# Mutating a minibinder against a Paenibacillus integrase

The target is a site-specific integrase from Paenibacillus, or possibly one domain of it.

Target sequence: MNYIQGFEAYLRSKDRSENTVSCYIRDVLQFIAWYRGKTEYGLDKWIELDGVEYKKVLQSTNQAILTINRKIASINVFSQWMHQQGYIKEEIHIEAVRNKVVRQYRVVRSRSFCR

Starting binder: NEEENLTEEEKMEKLKELYQQAEFVKDYAKDNGNKELAEKAKDIMKLVLDKAEKGVTVSELKEILKKIHDTFEKLLMAVEEARQ

The predicted pose of the binder on its target:
Amino acid sequence: MNYIQGFEAYLRSKDRSENTVSCYIRDVLQFIAWYRGKTEYGLDKWIELDGVEYKKVLQSTNQAILTINRKIASINVFSQWMHQQGYIKEEIHIEAVRNKVVRQYRVVRSRSFCR
Amino acid sequence: NEEENLTEEEKMEKLKELYQQAEFVKDYAKDNGNKELAEKAKDIMKLVLDKAEKGVTVSELKEILKKIHDTFEKLLMAVEEARQ
Repeated sequence: MNYIQGFEAYLRSKDRSENTVSCYIRDVLQFIAWYRGKTEYGLDKWIELDGVEYKKVLQSTNQAILTINRKIASINVFSQWMHQQGYIKEEIHIEAVRNKVVRQYRVVRSRSFCR
Repeated sequence: NEEENLTEEEKMEKLKELYQQAEFVKDYAKDNGNKELAEKAKDIMKLVLDKAEKGVTVSELKEILKKIHDTFEKLLMAVEEARQ
């Protein structure tokens, strides 16, 4: 089943900015690609442990915490929508990565928040 | 060191990125019913537009990035607390 078209229509019905819709869709597509690569099951079989595993995958990359948490936020909105549609029995929530240390903020060339 | 030597074009590209980040935070706050943090994110978007018009320093870019990070972190904490 192709959930992404329904999710995009939902986001646009909420009058979210084009930038935000693009971020949500890109982040969710990345998650779906990962999920399909790890299991033969459809997303209707998505469980909490899949979310925990994906969070660990994101943390194993060299991504800023802000970027990881943006992706987590996108997936949680997608889970919420899937639950509302009845595609999954329970909403799956991935806990955000906590920033326990004051970070030095750096402005670097060639980075995009939504990439 | 590289942070201090951004061209004006690079500074403008960074302002665009900061605008997009603040805009995402605003919309995510709306998705979670958090009007206060949505307004804070909107205020940061206005600040970015003002800096785009008047010019921005690297120090100001860092300050704006911090404001966005702090606002998003508060929003993430509020979302987690609401689920307990």

All structures and binding changes here are computed predictions, not measurements.

## Round 1

Q: Binder Ile68, in helix 3, makes no steady contact with the target. Claim: the Ile68→Val variant is a better binder. Agree or disagree?

A: Agree, it is predicted to bind better, and it becomes the parent sequence for further mutations. Valine makes no steady contact either, and binder Glu10 stops packing against target Arg109, so the contacts leave the gain unexplained.

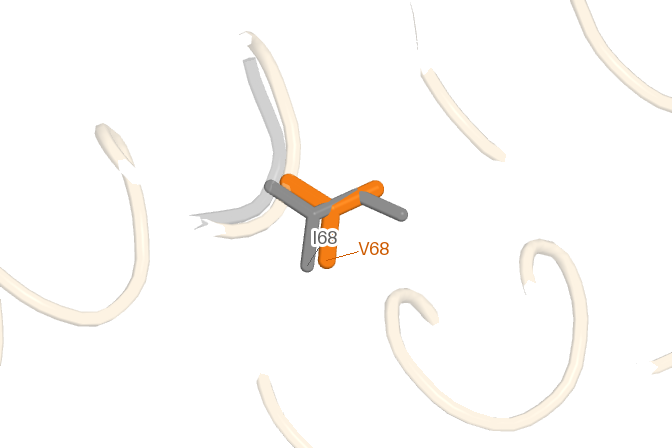
Ile68→Val, with the old side chain gray and the new one orange; target residues, blue in close-ups, are too distant to appear. The close-ups each come from a single predicted structure, whose polar contacts are dashed; only those that persist from model to model count as bonds in the text.

## Round 2

Q: Binder Asp27, in helix 1, lies against target Arg16 and Thr20 and hydrogen-bonds to Thr20 and Ser17, including the latter's backbone. Should Asp27→Thr be considered a downgrade?

A: Yes, a large predicted downgrade, so the parent sequence stays. Threonine keeps the packing but loses those hydrogen bonds, which suggests that this polar patch needs aspartate's carboxylate as an acceptor.

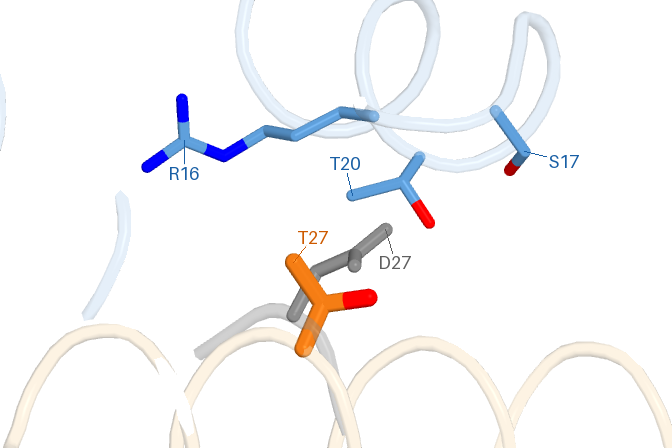
Asp27→Thr beside target Arg16, Ser17 and Thr20.

## Round 3

Q: Binder Phe24 touches target Cys23, Tyr24, Arg70 and Phe113; Tyr28 touches target Ala73 and Val77; Leu65 meets target Tyr105; and Glu4 has no steady partner. What is the expected effect of Glu4→Asp, Phe24→Glu, Tyr28→Leu and Leu65→Ile together?

A: They are expected to diminish binding greatly and are dropped. The variant has no reliably modelled placement. Putting a charge where the Phe24 ring was packed is a plausible cause, though no mutation is isolated.

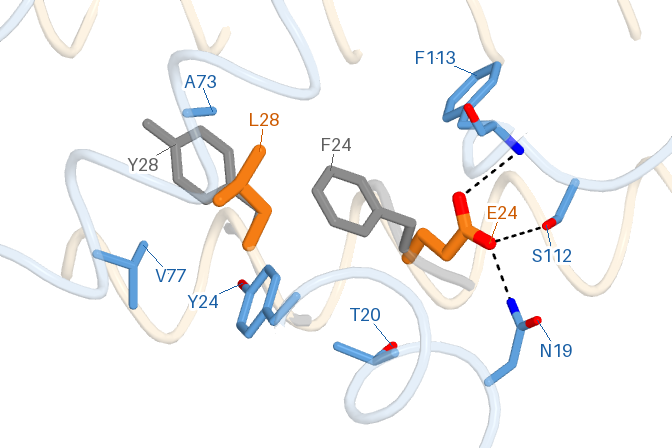
Phe24→Glu and Tyr28→Leu, with target Thr20, Tyr24, Ala73, Val77 and Phe113.

## Round 4

Q: Binder Glu17, in helix 1, rests against target Ser112. How does Glu17→Asp change binding?

A: It boosts predicted binding and joins the parent sequence. Aspartate keeps that contact and adds a hydrogen bond to the backbone of target Phe113. The shorter side chain may position the same charge better.

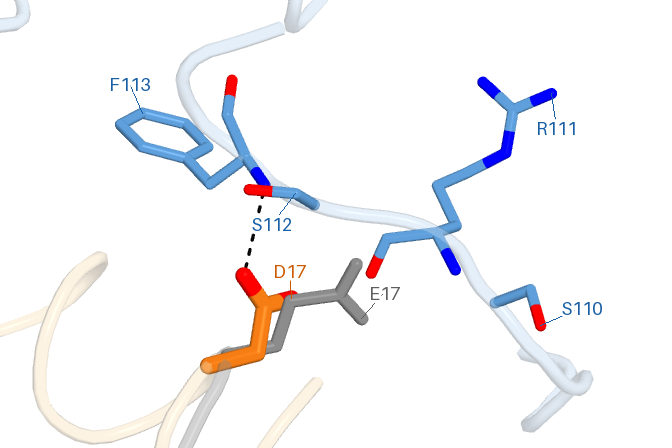
Glu17→Asp near target Ser110, Arg111, Ser112 and Phe113.

## Round 5

Q: Binder Glu4 now forms a salt bridge with target Arg109, Asp17 meets target Ser112 and Phe113, Phe24 nestles among target Thr20, Cys23, Tyr24, Arg70 and Phe113, and Lys66 touches target Tyr105. Would combining Glu4→Ile, Asp17→Glu, Phe24→Ile and Lys66→Phe make binding worse or better?

A: Far worse, by prediction, and none is kept. Binder Phe66 still touches target Tyr105, but Ile4 and Glu17 have no steady partners, and Ile24 reaches only target Asn19 and Cys23. Isoleucine probably cannot fill the ring's space, although the other losses may contribute.

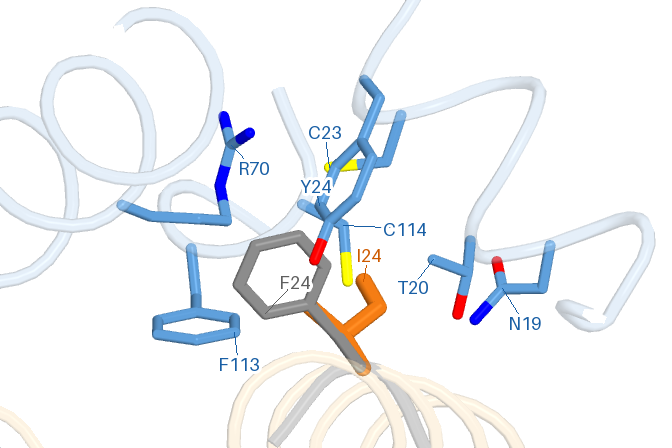
Phe24→Ile, with target Asn19, Thr20, Cys23, Tyr24, Arg70 and Phe113.

## Round 6

Q: Binder Gln20 contacts target Asn19, Phe24 occupies the same pocket, Lys66 touches target Tyr105, and Arg83 hydrogen-bonds to target His93. Would Gln20→Glu, Phe24→Trp, Lys66→Ala and Arg83→Tyr make the binder better?

A: Probably, yes: the prediction improves, and all are carried forward. Binder Trp24 keeps the pocket contacts and adds target Ala73. Binder Tyr83 hydrogen-bonds to target Gln80 and Glu91 while lying against His93. On the binder, Glu20 behaves like the glutamine and Ala66 loses contact. Fuller packing by the larger ring may help, but the credit belongs to the set.

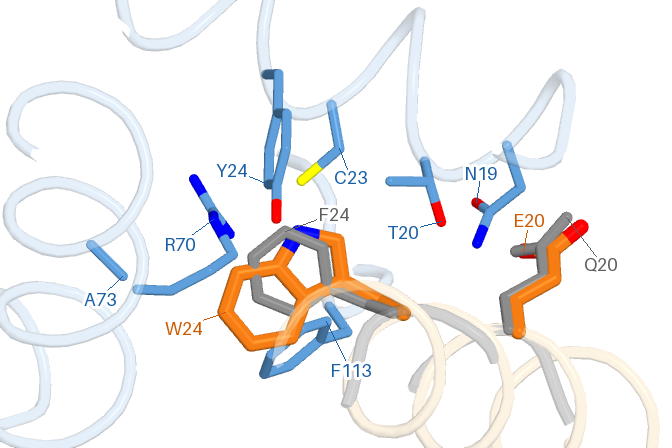
Phe24→Trp and Gln20→Glu, with target Asn19, Tyr24, Arg70, Ala73 and Phe113.

## Round 7

Q: Binder Glu20 contacts target Asn19, Trp24 fills the pocket, Asp27 bonds to target Ser17 and Thr20, and Glu73 grazes target Leu66 and Asn99. Claim: Glu20→Arg, Trp24→Phe, Asp27→Glu and Glu73→Ser improve on the parent sequence. Agree or disagree?

A: Disagree; predicted binding is far worse, no dependable pose emerges, and the set is discarded. Phenylalanine served at position 24 earlier, so suspicion falls more on the others. Binder Glu27 may be too long for aspartate's hydrogen bonds.

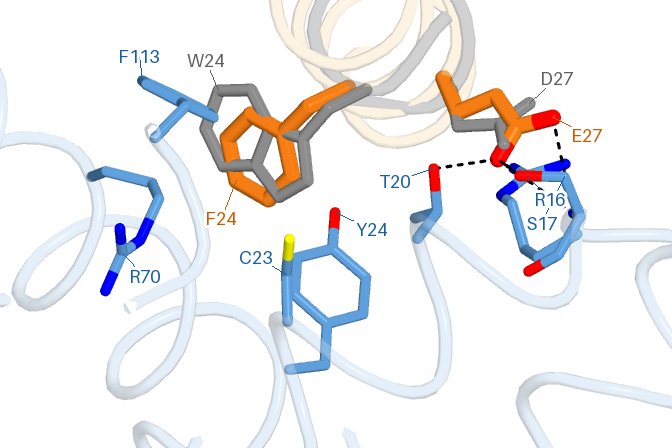
Trp24→Phe and Asp27→Glu, with target Arg16, Ser17, Thr20, Tyr24 and Phe113.

## Round 8

Q: Binder Glu3 contacts target Arg106 through Val108, Asp17 meets target Ser112 and Phe113, Gln21 touches target Phe113, and Lys62 touches target Val107. Is the combination of Glu3→Asp, Asp17→Trp, Gln21→Met and Lys62→Ala a downgrade?

A: No, it is predicted to be a lateral move, and the parent sequence stands. The binder shifts: Asp3 disengages, Trp17 meets target Leu66 and Phe113, Met21 meets target Leu66, and Ala62 meets target Tyr105. New hydrophobic packing may offset the lost hydrogen bonds.

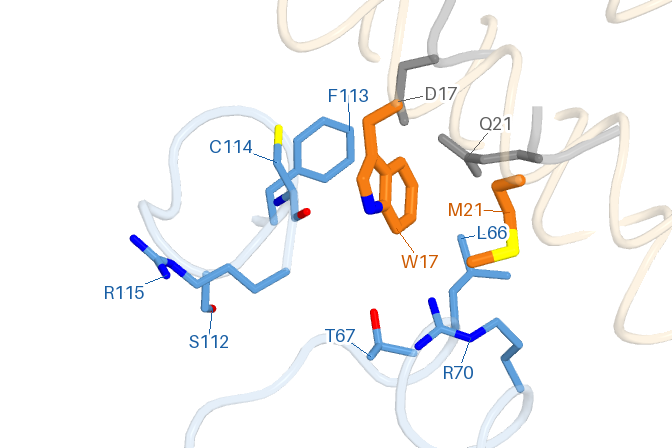
Asp17→Trp and Gln21→Met, with target Leu66, Arg70, Ser112 and Phe113.

## Round 9

Q: Along binder helix 3, Phe72 presses against target Leu66, Asn69, Arg70 and Phe113; Glu73 grazes the target; Glu80 bonds to target His93 and Ala96; and Tyr83 bonds to target Gln80 and Glu91. What should we expect from Phe72→Asn, Glu73→Gly, Glu80→His and Tyr83→Asn?

A: Binding is expected to fall sharply, so none is retained. Binder Asn72 only brushes target Leu66, Gly73 has no steady partner, His80 bonds to target Glu95, and Asn83 touches target His93. Lost aromatic packing is a likely contributor, and glycine may also weaken the helix.

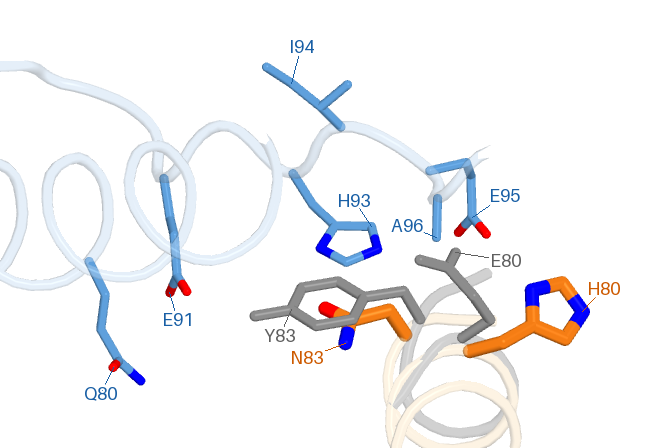
Glu80→His and Tyr83→Asn, with target Gln80, Glu91, His93, Glu95 and Ala96.

## Round 10

Q: Binder Gln21 touches target Phe113, Glu23 bonds to target Ser17, His69 touches target Leu66, and Tyr83 contacts target Gln80, Glu91 and His93. Briefly, how do Gln21→His, Glu23→Asp, His69→Ala and Tyr83→Arg change binding?

A: They boost modelled binding and enter the parent sequence. Binder His21 adds target Leu66, Asp23 adds a hydrogen bond to target Asn19, Ala69 adds target Tyr105, and Arg83 forms a salt bridge with target Glu91 and bonds to His93. Together these gains apparently outweigh contacts lost by binder Tyr28 and Asp31.

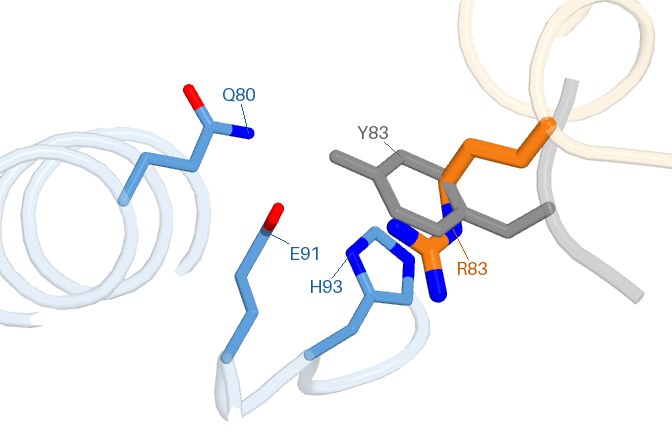
Tyr83→Arg beside target Gln80, Glu91 and His93.

## Round 11

Q: Glu2, in the binder's opening loop, forms a salt bridge with target Arg109. Hypothetically, would Glu2→Asp make binding worse or better?

A: Neither, according to the prediction, so Glu2 stays. Aspartate loses the bridge and only skims target Arg106, suggesting that this ion pair contributes little.

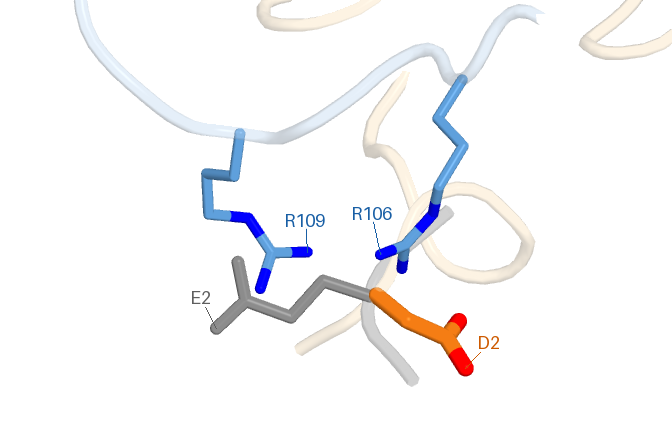
Glu2→Asp, with target Arg106 and Arg109.

## Round 12

Q: Binder Phe72 sits against target Leu66, Asn69 and Arg70. Would Phe72→Arg make the binder better?

A: Probably not; predicted binding looks far worse, and Phe72 remains. Arginine touches target Leu66 and Phe113 but loses Asn69 and Arg70, while binder His21, Trp24 and Leu76 also shed contacts. A flexible cation near target Arg70 seems a poor substitute for a hydrophobic ring.

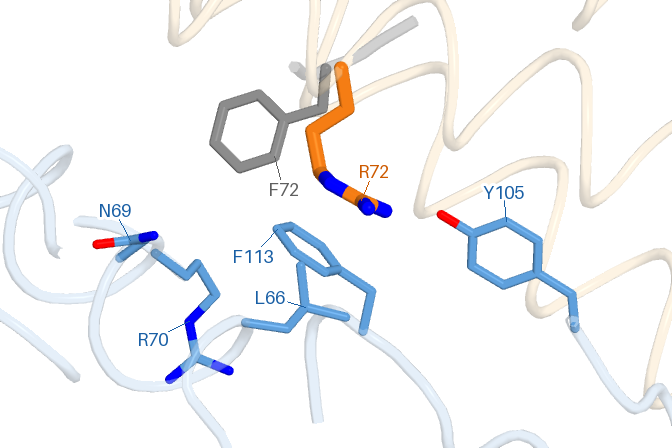
Phe72→Arg, with target Leu66, Asn69, Arg70, Tyr105 and Phe113.

## Round 13

Q: Binder Glu2 still pairs with target Arg109. Claim: Glu2→Gln gives a better binder. Agree or disagree?

A: Disagree; computed binding is about equal, and the parent sequence is unchanged. Neutral glutamine finds no steady partner, again implying that the bridge is dispensable.

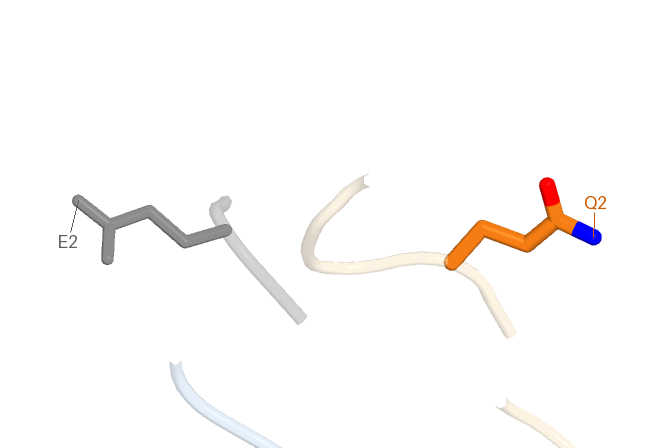
Glu2→Gln, with the old binder laid onto the new pose and no target residue near enough to draw.

## Round 14

Q: Binder Glu2 pairs with target Arg109, Glu3 touches target Arg106 and Val107, Asp27 bonds to target Ser17 and Thr20, and Tyr28 touches target Ala73. Do Glu2→Asp, Glu3→Asp, Asp27→Tyr and Tyr28→Lys amount to a downgrade?

A: Yes, a severe predicted downgrade with no trustworthy pose, and they are left behind. Both loop mutations appeared earlier in neutral variants, which points toward binder positions 27 and 28. Bulky tyrosine probably disrupts aspartate's hydrogen bonds, and lysine may add to the damage.

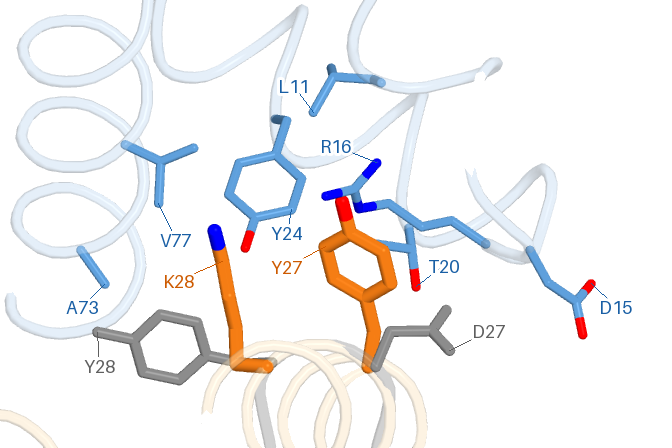
Asp27→Tyr and Tyr28→Lys, laid onto the parent's pose, with target Arg16, Thr20, Tyr24, Ala73 and Val77.

## Round 15

Q: Binder Ala69, in helix 3, touches target Leu66 and Tyr105. In short, what is the expected effect of Ala69→Val?

A: Essentially none is expected, and alanine stays. Valine touches the same residues, so its extra bulk seems to add nothing.

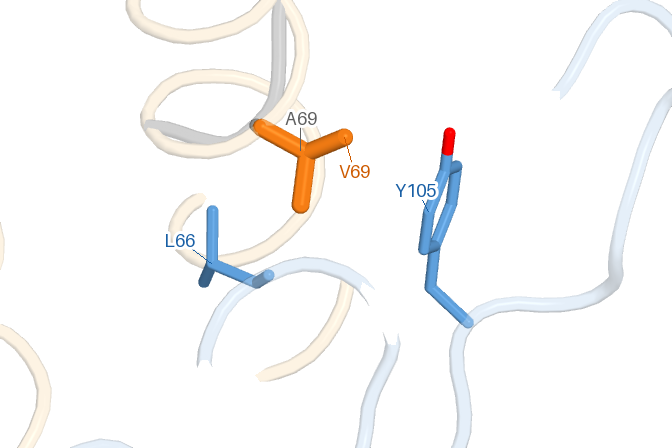
Ala69→Val beside target Leu66 and Tyr105.

## Round 16

Q: With binder Ala69 still against target Leu66 and Tyr105, how does Ala69→Glu change binding?

A: It leaves predicted binding about as it is and is not adopted. Glutamate gives up both contacts and merely brushes target Arg103, so packing here appears to matter little.

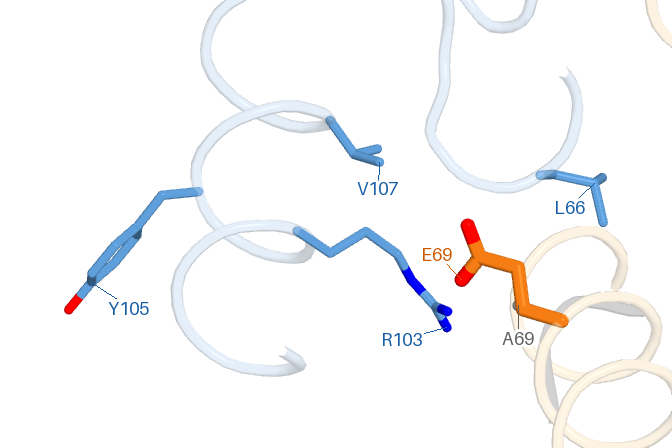
Ala69→Glu, with target Leu66, Arg103, Tyr105 and Val107.

## Round 17

Q: Binder Leu76, in helix 3, rests on target Asn69 and Ala96. Would Leu76→Tyr make binding worse or better?

A: Neither, as modelled, so leucine is retained. Tyrosine keeps both contacts and hydrogen-bonds to the backbone of target Val97. Binder Glu80 trades its bond with target His93 for one with Ala96 and a salt bridge with Arg98. The new polar contacts may only repay the lost bond and the cost of displacing water.

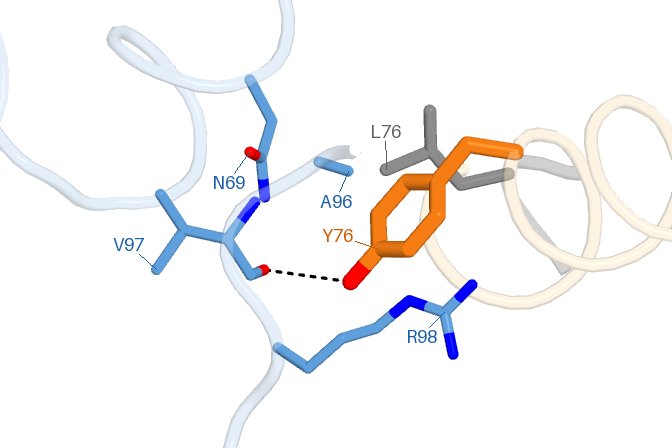
Leu76→Tyr, with target Asn69, Ala96, Val97 and Arg98.

## What this target wants from a binder

The best design comes from round 10 and is predicted to bind far better than the start. It carries Glu17→Asp, Gln20→Glu, Gln21→His, Glu23→Asp, Phe24→Trp, Lys66→Ala, Ile68→Val and His69→Ala, with position 83 back at arginine.

Final binder: NEEENLTEEEKMEKLKDLYEHADWVKDYAKDNGNKELAEKAKDIMKLVLDKAEKGVTVSELKEILAKVADTFEKLLMAVEEARQ

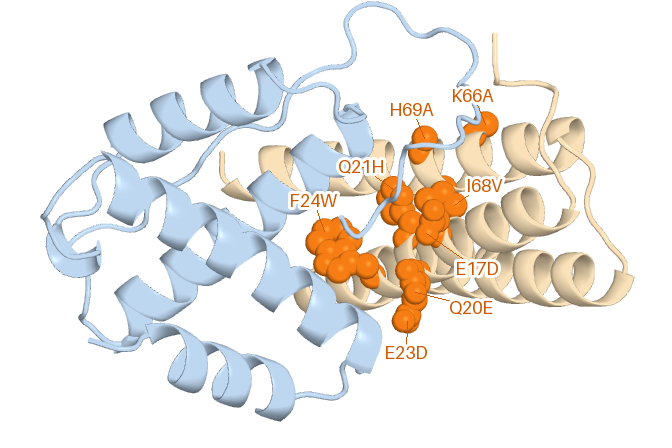
The final complex, with the target pale blue, the binder pale orange and side chains that differ from the start as orange spheres.

The predictions favor an aromatic core: tryptophan at binder position 24, among target Thr20, Cys23, Tyr24, Arg70, Ala73 and Phe113, and phenylalanine at 72, against target Leu66, Asn69 and Arg70. Beside it, they favor aspartate at 27, hydrogen-bonded to target Ser17 and Thr20. Single mutations support positions 27 and 72, whereas 24 changes only in combinations.

They also prefer aspartate to glutamate at binder position 17 and, for unclear reasons, valine to isoleucine at 68. Binder His21, Asp23 and Arg83 suit their target neighbors but are supported only as part of a group. Positions 2, 69 and 76 tolerate the single substitutions tried.

The predictions argue against replacing binder Asp27, exchanging the ring at 24 for a charged or smaller aliphatic side chain, or putting a polar or charged one at 72.